# Designing a nanobody against a clostridial MoeA-domain protein

The target is a MoeA N-terminal and linker domain-containing protein from Clostridia, possibly just one domain of it.

Target sequence: MDKFIAERDGYAINSKVKEIINKEGYVALRIIDKEKIKICEACPVNAGSVLPQGADTVVSRNKVREYERIILIENNF

Starting nanobody, numbered sequentially like the target: QVQLVESGGGLVQAGGSLRLSCAVSGRISGKSLFGWFRQAPGKEREFVATINRSGSQILYADSVKGRFTISRDTAKNMVFLQMNSLKIEDTALYYCAVLEFNDDDGKVYGPSDDYWGQGTQVTVSS

Here is the predicted structure of the unmutated complex.
């Protein structure tokens, strides 16, 4: 099992959400703090930590809008 | 302005079902999420479910996943919450909400505007 390491602080996500952003202009993800994430789930991470299973990308906090345990991503990352 | 009117709450036995409705009036533009939140006595309001304008992105709180279904009728500007397998702990005041995210409002955190209904009571009895 390959492990990914966070290169920066932010939210660990599955990059497949880019397909949703391309179609809809934005994607909403639920914030969770678990060892495994699904497509529309995001896990807070610090630089140097191991990403949860299912995540392959870290999006910086300044590229999301956060509200009530939901983040919204509207830019390419 | 956007106005929201919830309906469909009531008293139901555990294991039963209810369908909440929310009529949304006024203009909603741009990036938005439609949702249901709830607040039980003595607890903070919590997220239950959201759906985007197109219906393509749906999120659920863990506590309701598999039991509740959010949907929209875009032609009638309605938001629904189908609640199945209800539990006593689902007892709460349920709020319909619309969250708008406007890029040119200067905000870095949170929605540009949020709109809330007055809530509809759901009471689950044993």
């Amino acid at each position: 099992m390959d492990k990914f390491i966070a290169e920066r602080d932010g939210y660990a996500i599955n990059s497949k959400v880019k397909e949703i952003i391309n179609k809809e202009g934005y994607v909403a993800l639920r914030i969770i703090d678990k060892e495994k994430i699904k497509i529309c789930e995001a896990c807070p991470v610090n630089a140097g930590s191991v990403l949860p299973q299912g995540a392959d990308t870290v999006v910086s906090r300044n590229k999301v809008r956060e509200y009530e345990r939901i983040i919204l991503i509207e830019n390419n990352f | 302005q956007v106005q929201l009117v919830e309906s469909g709450g009531g008293l139901v036995q555990a294991g039963g079902s209810l369908r909440l409705s929310c009529a949304v009036s006024g203009r909603i533009s741009g990036k938005s999420l439609f949702g249901w939140f709830r607040q039980a006595p003595g607890k903070e309001r919590e997220f239950v479910a959201t759906i985007n304008r197109s219906g393509s992105q749906i999120l659920y709180a863990d506590s309701v996943k598999g039991r509740f279904t959010i949907s929209r009728d875009t032609a009638k500007n309605m938001v629904f919450l189908q609640m199945n397998s209800l539990k006593i702990e689902d007892t709460a005041l349920y709020y319909c909400a619309v969250l708008e995210f406007n890029d040119d409002d200067g905000k870095v955190y949170g929605p540009s505007d949020d709109y809330w209904g007055q809530g509809t009571q759901v009471t689950v009895s044993s």

Every structure and outcome here is a computer prediction, and none comes from a laboratory measurement.

## Mutant 1

Q: With serine in place of Gly30 in CDR1, and prolines in place of Asp103 and Tyr109 in CDR3, is the nanobody predicted to bind more strongly than the starting design, our first reference?

A: No, it is equivalent. Ser30 only grazes target Tyr26. Pro103 removes a negative charge near target Glu74, and Pro109 rests against target Glu66, which the tyrosine merely brushed. Neither relieving that repulsion nor adding this contact brings a net gain.

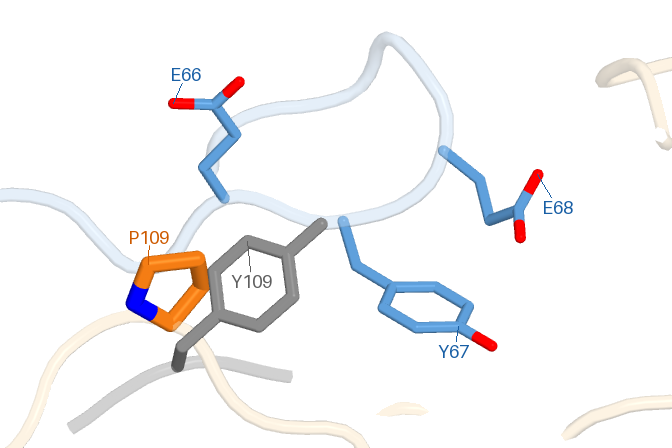
Proline in place of Tyr109 near target Glu66, Tyr67 and Glu68, with the old side chain gray, the new one orange and target residues blue. Dashes in these pictures mark polar contacts in a single prediction; a bond that most other predictions lack is treated as absent in the text.

## Mutant 2

Q: What is the predicted outcome of methionines in place of Leu99 and Pro111 in CDR3?

A: No meaningful shift. Both lie against target Tyr67, as their predecessors do, suggesting that this ring accepts different nonpolar neighbours. Binder Phe101 gains contact with target Glu74, while binder Gly110 loses a backbone hydrogen bond to target Glu66.

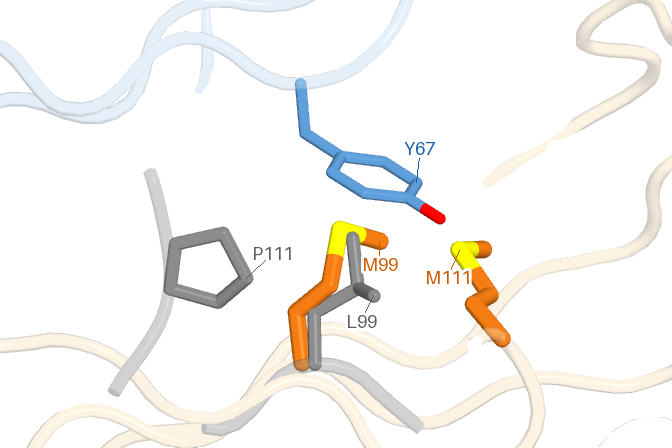
Methionines in place of Leu99 and Pro111 beside target Tyr67, with the old binder laid onto the new pose.

## Mutant 3

Q: Are asparagine in place of Gln57 in CDR2, aspartate in place of Glu100 and proline in place of Asn102 in CDR3 tolerated without loss of predicted affinity?

A: Yes, and it even improves, so all three carry forward into a new reference. Gln57 touches target Ile20 and Val27 and hydrogen-bonds to the backbone of target Tyr26 and Ala28. The shorter asparagine keeps the Ala28 bond and nestles against that residue, while binder Leu59 gains contact with target Arg30.

Asp100 and Pro102 have no lasting contacts, and CDR3 loses links to target Glu66 and Tyr67. A snugger CDR2 or a stiffer CDR3 could be responsible, but these effects cannot be separated.

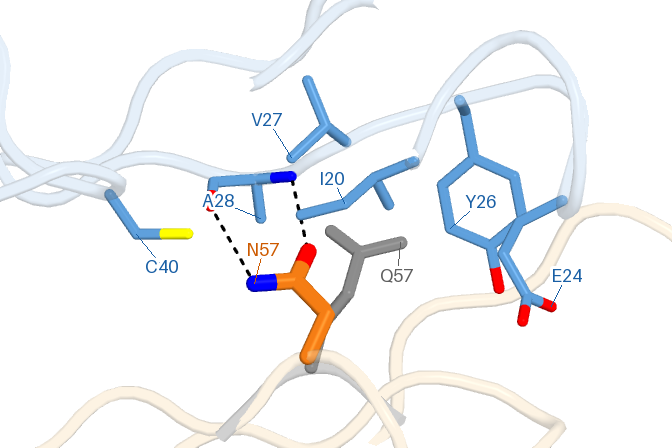
Asparagine in place of Gln57 near target Ile20, Tyr26, Val27 and Ala28.

## Mutant 4

Q: With arginine in place of Phe101, glutamate in place of Gly106 and isoleucine in place of Val108, all in CDR3, can the mutant out-bind the reference in the model?

A: No, it ties. Arg101 trades the phenylalanine's contacts with target Arg65 and Leu72 for a salt bridge to target Glu74, perhaps an even exchange. Glu106 and Ile108 hold nothing steadily.

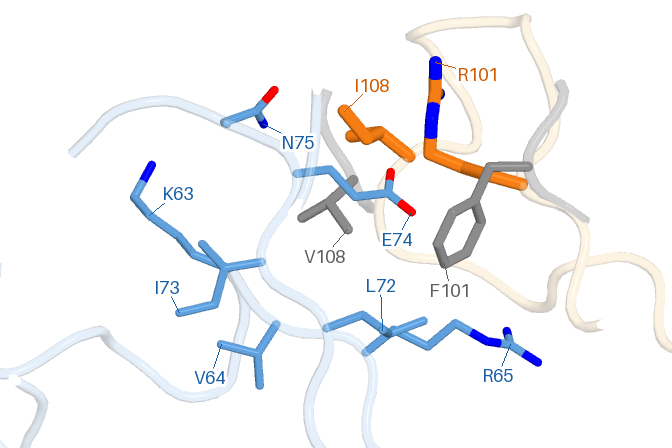
Arginine in place of Phe101 and isoleucine in place of Val108 near target Arg65, Leu72 and Glu74.

## Mutant 5

Q: Do tyrosine in place of Leu33 in CDR1, glutamine in place of Asn57 and isoleucine in place of Leu99 make a stronger predicted binder?

A: No, a far weaker one, with no reliable pose to inspect. In the reference, Leu33 and Asn57 both meet target Ala28, and Leu99 meets target Tyr67. The starting design accommodates Gln57, so the bulky tyrosine is a plausible suspect, though unproven.

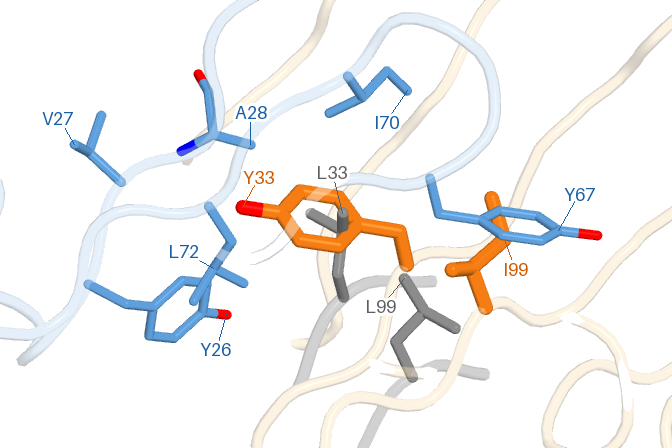
Tyrosine in place of Leu33 and isoleucine in place of Leu99 near target Ala28, Tyr67 and Ile70.

## Mutant 6

Q: What is the predicted outcome of asparagine in place of Gly106 and lysine in place of Val108?

A: No meaningful shift. Val108 only skims target Lys63 and Val64, and neither new residue finds a steady partner. This part of CDR3 seems to contribute little in the present pose.

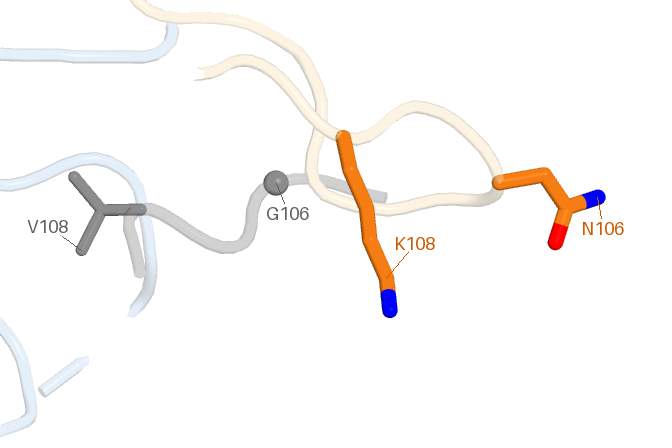
Asparagine in place of Gly106 and lysine in place of Val108, with the old binder laid onto the new pose and no target residue close enough to draw.

## Mutant 7

Q: Are phenylalanine in place of Leu33 and histidine in place of Asn57 tolerated without loss of predicted affinity?

A: No, much of it is lost, and the model cannot place the nanobody with confidence. Both changes put rings where smaller side chains meet target Ala28, and either might fit poorly there.

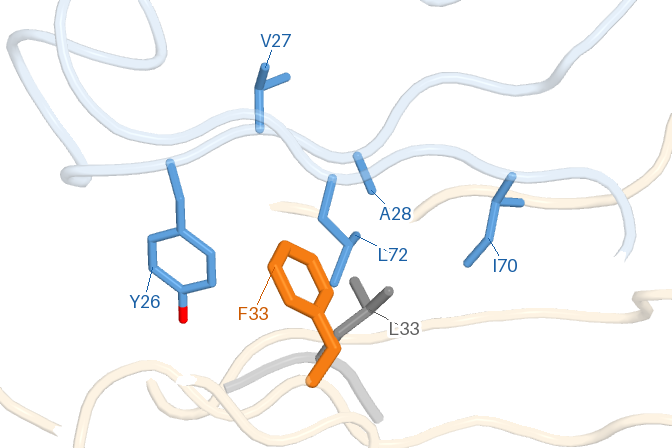
Phenylalanine in place of Leu33 near target Tyr26, Ala28 and Leu72.

## Mutant 8

Q: With phenylalanine in place of Leu33 and serine in place of Asn52 in CDR2, can the mutant out-bind the reference in the model?

A: No, it falls far short. Phe33 reaches target Tyr26 and Leu72 as well as Ala28, and binder Phe101 also reaches Tyr26. However, Ser52 gives up the asparagine's close fit against Tyr26, and binder Asn57 no longer nestles against Ala28. The ring may disturb CDR2, or the serine may leave a gap.

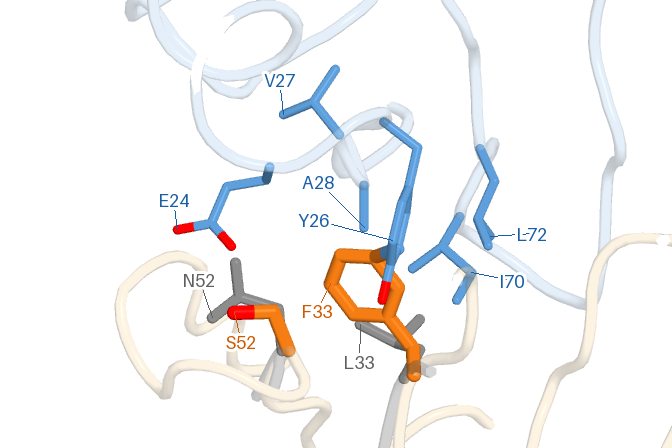
Phenylalanine in place of Leu33 and serine in place of Asn52 near target Glu24, Tyr26, Ala28 and Leu72.

## Mutant 9

Q: Do lysine in place of Ser56 in CDR2, serine in place of Asn57 and asparagine in place of Leu99 make a stronger predicted binder?

A: No, a far weaker one, without a dependable pose. The changes replace hydrogen-bond partners of target Glu24 and Ala28 and put a polar group where leucine meets target Tyr67. Any of these could matter.

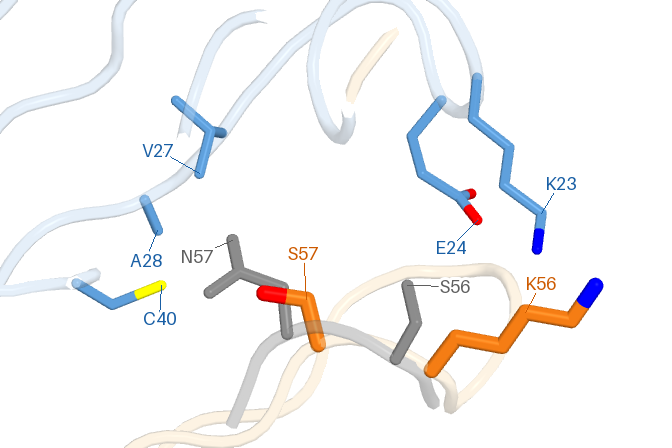
Lysine in place of Ser56 and serine in place of Asn57 near target Lys23, Glu24 and Ala28.

## Mutant 10

Q: What is the predicted outcome of lysine in place of Leu33, with glutamate in place of Tyr109 and tryptophan in place of Ser112 in CDR3?

A: A large reduction, leaving the binding mode uncertain. Lysine brings a charge to the nonpolar contact with target Ala28, which is probably costly. Tyr109 only brushes target Val64, and Ser112 target Arg65 and Tyr67, but their replacements may contribute too.

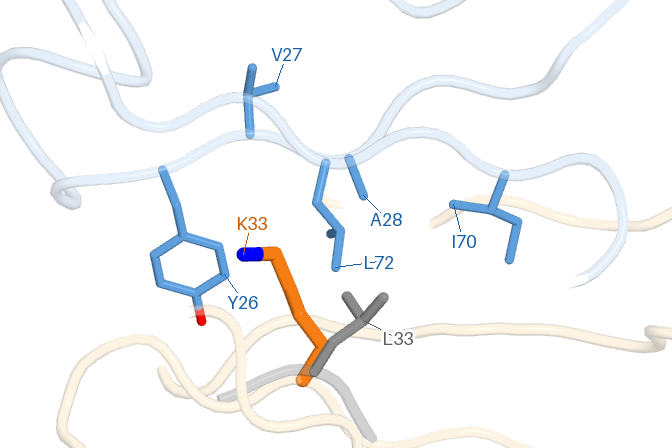
Lysine in place of Leu33 near target Ala28, Ile70 and Leu72, with the mutant laid onto the earlier design's pose.

## Mutant 11

Q: Are isoleucines in place of Asn57 and Leu99 tolerated without loss of predicted affinity?

A: No, it drops. Ile99 preserves contact with target Tyr67, which also gains a hydrogen bond from binder Trp116. Ile57 spreads across target Ile20, Glu24, Tyr26, Val27 and Ala28, but its side chain cannot hydrogen-bond to the Ala28 backbone. That bond may be worth more than the broader contact.

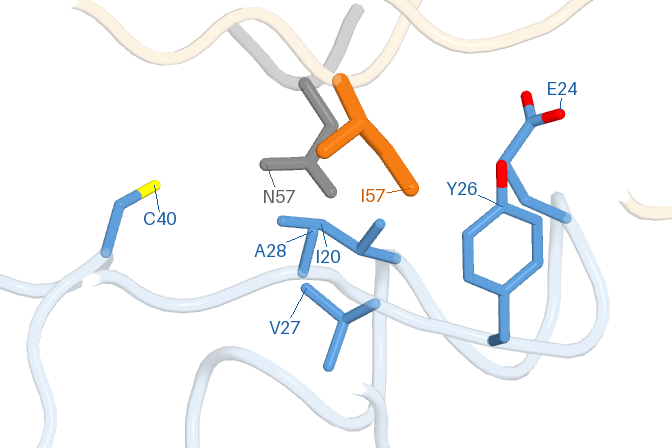
Isoleucine in place of Asn57 near target Ile20, Glu24, Tyr26, Val27 and Ala28.

## Mutant 12

Q: With isoleucine in place of Gly30, glycine in place of Ser54 in CDR2 and phenylalanine in place of Tyr109, can the mutant out-bind the reference in the model?

A: No, it ties. Gly54 forfeits a hydrogen bond to target Glu24, and binder Asn52 loses contact with target Tyr26. Phe109 settles against target Lys63 and Val64, possibly compensating, while Ile30 has no lasting partner.

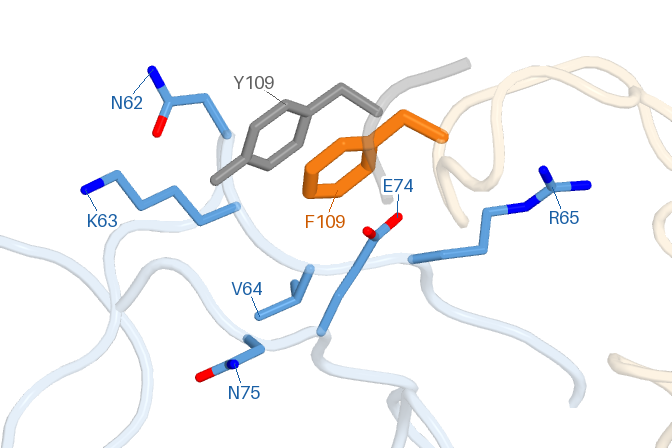
Phenylalanine in place of Tyr109 near target Lys63, Val64 and Arg65.

## Mutant 13

Q: Do tyrosine in place of Ser54 and asparagine in place of Leu59 in CDR2, with aspartate in place of Ser112, make a stronger predicted binder?

A: No, a far weaker one, with no trustworthy pose. Leu59 covers a largely nonpolar patch formed by target Ala28, Leu29, Arg30 and Ile70, which asparagine probably suits poorly. The added bulk near target Glu24 and the new charge at binder position 112 may also count.

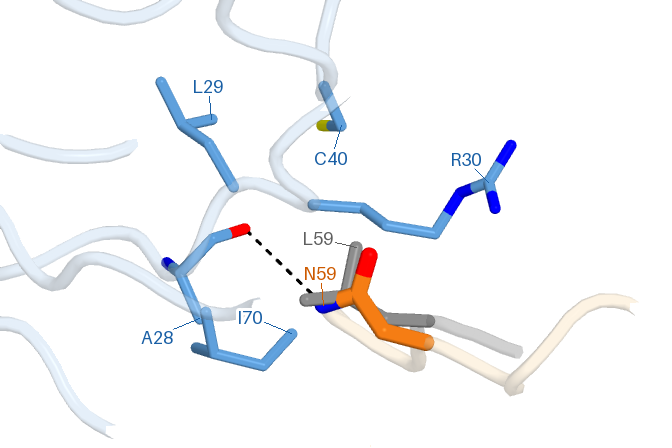
Asparagine in place of Leu59 near target Ala28, Leu29, Arg30 and Ile70.

## Mutant 14

Q: What is the predicted outcome of asparagine in place of Ser56, phenylalanine in place of Leu59 and arginine in place of Gly106?

A: A large reduction, and the docking is unresolved. Binder position 106 has accepted other residues, so suspicion falls on CDR2. Phenylalanine may be the wrong shape for the leucine's patch, or asparagine may spoil the serine's bond to target Glu24.

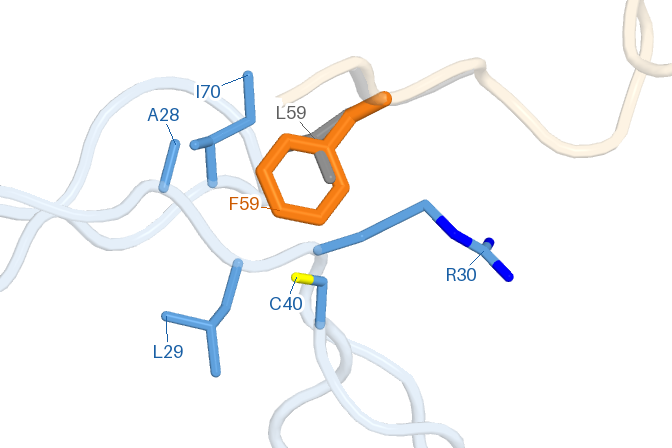
Phenylalanine in place of Leu59 near target Ala28, Leu29, Arg30 and Ile70, with the mutant laid onto the earlier design's pose.

## Mutant 15

Q: Are arginine in place of Ser54 and tyrosine in place of Lys107 in CDR3 tolerated without loss of predicted affinity?

A: No, it declines. Arg54 replaces the serine's hydrogen bond with a salt bridge to the same target residue, Glu24. Tyr107 grazes target Asn62, whereas the lysine has no steady partner. These contacts do not explain the loss, though immobilizing a long arginine can cost more than its salt bridge repays.

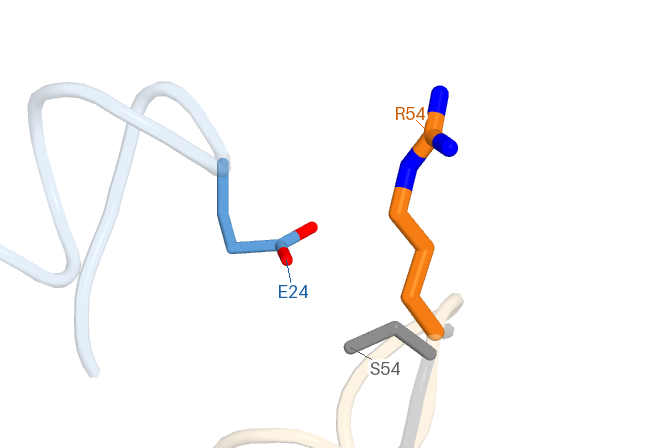
Arginine in place of Ser54 beside target Glu24.

## Mutant 16

Q: With leucine in place of Asn52 and glycine in place of Lys107, can the mutant out-bind the reference in the model?

A: Yes, by a wide margin, and both changes carry forward into a new reference. Leu52 retains contact with target Tyr26 and adds Glu24, offering a nonpolar surface to the aromatic ring. Binder Lys31 gains a hydrogen bond to the backbone of target Gly25, and binder Leu33 moves from target Ala28 to Tyr67.

Gly107 itself only brushes target Glu74, but its neighbours now engage. Binder Val108 lies against target Tyr26, Leu72 and Glu74, and binder Tyr109 hydrogen-bonds to the backbone of target Lys63 and Glu74. Glycine's flexibility may let CDR3 settle, although neither change is tested alone.

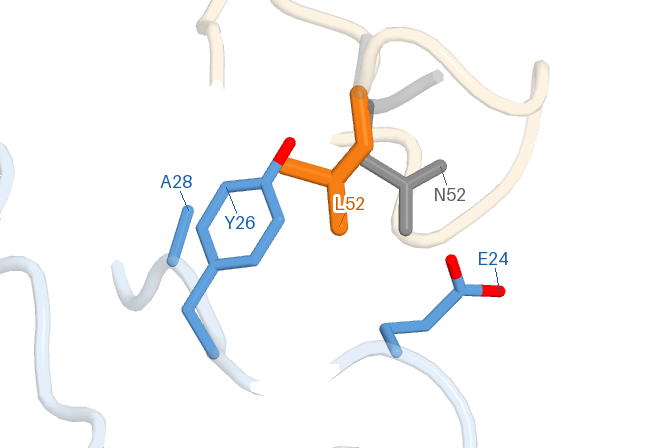
Leucine in place of Asn52 near target Glu24, Tyr26 and Ala28.

## Mutant 17

Q: Do alanine in place of Gly107 and serine in place of Gly110 in CDR3 make a stronger predicted binder?

A: No, a far weaker one. Ala107 has no steady contact, and Ser110 loses the glycine's backbone hydrogen bond to target Arg65. New contacts from binder Tyr109 and Trp116 come at the expense of CDR1 links to target Gly25 and Tyr67. One or both positions may need backbone angles that favor glycine.

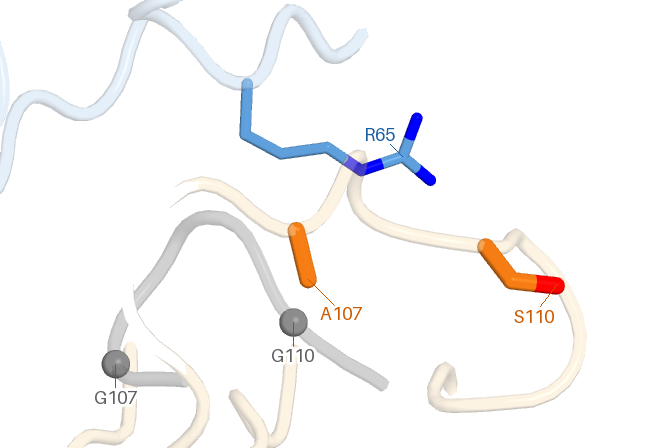
Alanine in place of Gly107 and serine in place of Gly110, with target Arg65 drawn and the old binder laid onto the new pose.

## Mutant 18

Q: What is the predicted outcome of phenylalanine in place of Asn57 and asparagine in place of Val108?

A: A large reduction. Phe57 touches target Ile20, Val27, Leu29 and Cys40 but sacrifices the Ala28 hydrogen bond. Asn108 loses all the valine's steady contacts, including backbone bonds to target Arg65 and Glu74, and binder Leu33 slips back toward Ala28. Position 108, once permissive, may matter now that CDR3 is engaged.

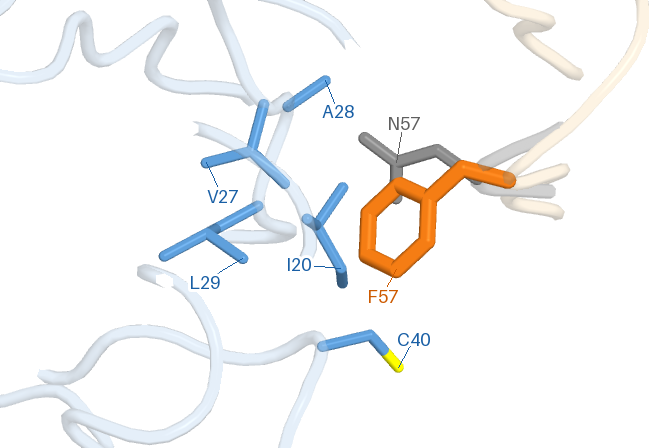
Phenylalanine in place of Asn57 near target Ile20, Val27, Leu29 and Cys40.

## Mutant 19

Q: Are phenylalanine in place of Leu52, arginine in place of Phe101 and glutamine in place of Ser112 tolerated without loss of predicted affinity?

A: No, it falls sharply. Phe52 extends the leucine's reach to target Val27 and Ala28. Arg101 pairs with target Glu74 but sits beside the like-charged Arg65, and Gln112 loses the serine's hydrogen bond to Arg65. Binder Lys31 loses its links to target Gly25 and Glu74. Arg101 is part of a tie in mutant 4, so any harm from it probably depends on its surroundings.

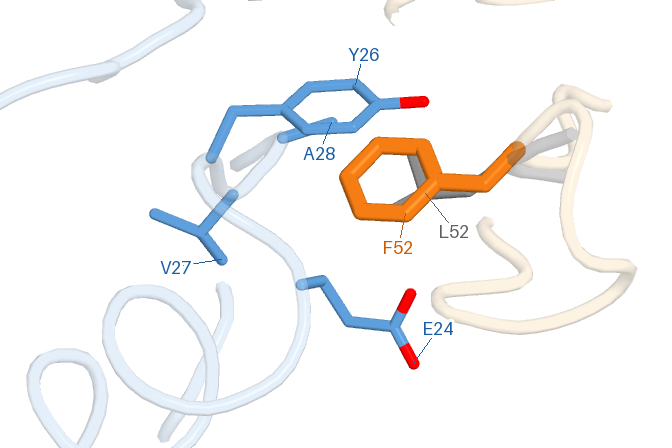
Phenylalanine in place of Leu52 near target Glu24, Tyr26, Val27 and Ala28.

## What this target wants

Mutant 16 is the best design, predicted to bind far better than the start. It carries Leu52, Asn57, Asp100, Pro102 and Gly107.

Final sequence: QVQLVESGGGLVQAGGSLRLSCAVSGRISGKSLFGWFRQAPGKEREFVATILRSGSNILYADSVKGRFTISRDTAKNMVFLQMNSLKIEDTALYYCAVLDFPDDDGGVYGPSDDYWGQGTQVTVSS

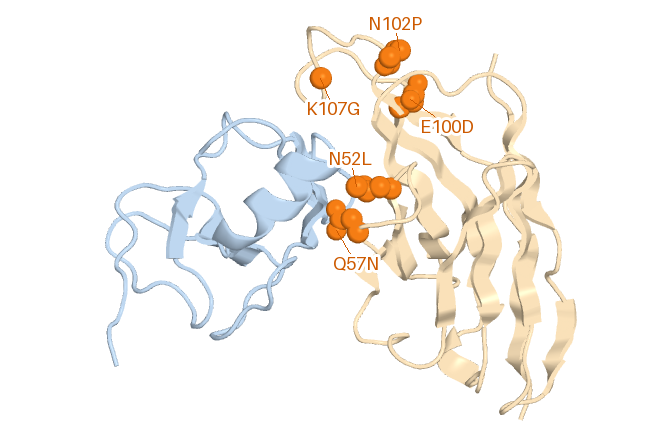
The final complex, with the target pale blue, the binder pale orange and side chains that differ from the start as orange spheres.

Along the target stretch from Glu24 to Arg30, the predictions favor leucines at binder positions 52 and 59, small residues at 54 and 56 facing Glu24, and an asparagine at 57 that bonds to the Ala28 backbone.

Around target Arg65, Tyr67, Ile70, Leu72 and Glu74, they favor nonpolar binder residues: Leu33, Leu99, Phe101 and Val108. Glycines at 107 and 110 appear to help CDR3 form backbone hydrogen bonds, with Ser112 bonding to Arg65. Binder Lys31, Arg45 and Asp62 supply salt bridges to target Glu74, Glu68 and the Arg30 and Lys34 pair, respectively, though no mutant changes them.

The predictions disfavor aromatic rings at binder positions 33, 52, 57 and 59, charged or polar replacements for Leu33 and Leu59, and bulky residues at 54 and 56. Since every mutant combines changes, these preferences are inferences. Their common theme is that close fit and backbone hydrogen bonds seem to count for more than a larger side chain with a longer reach.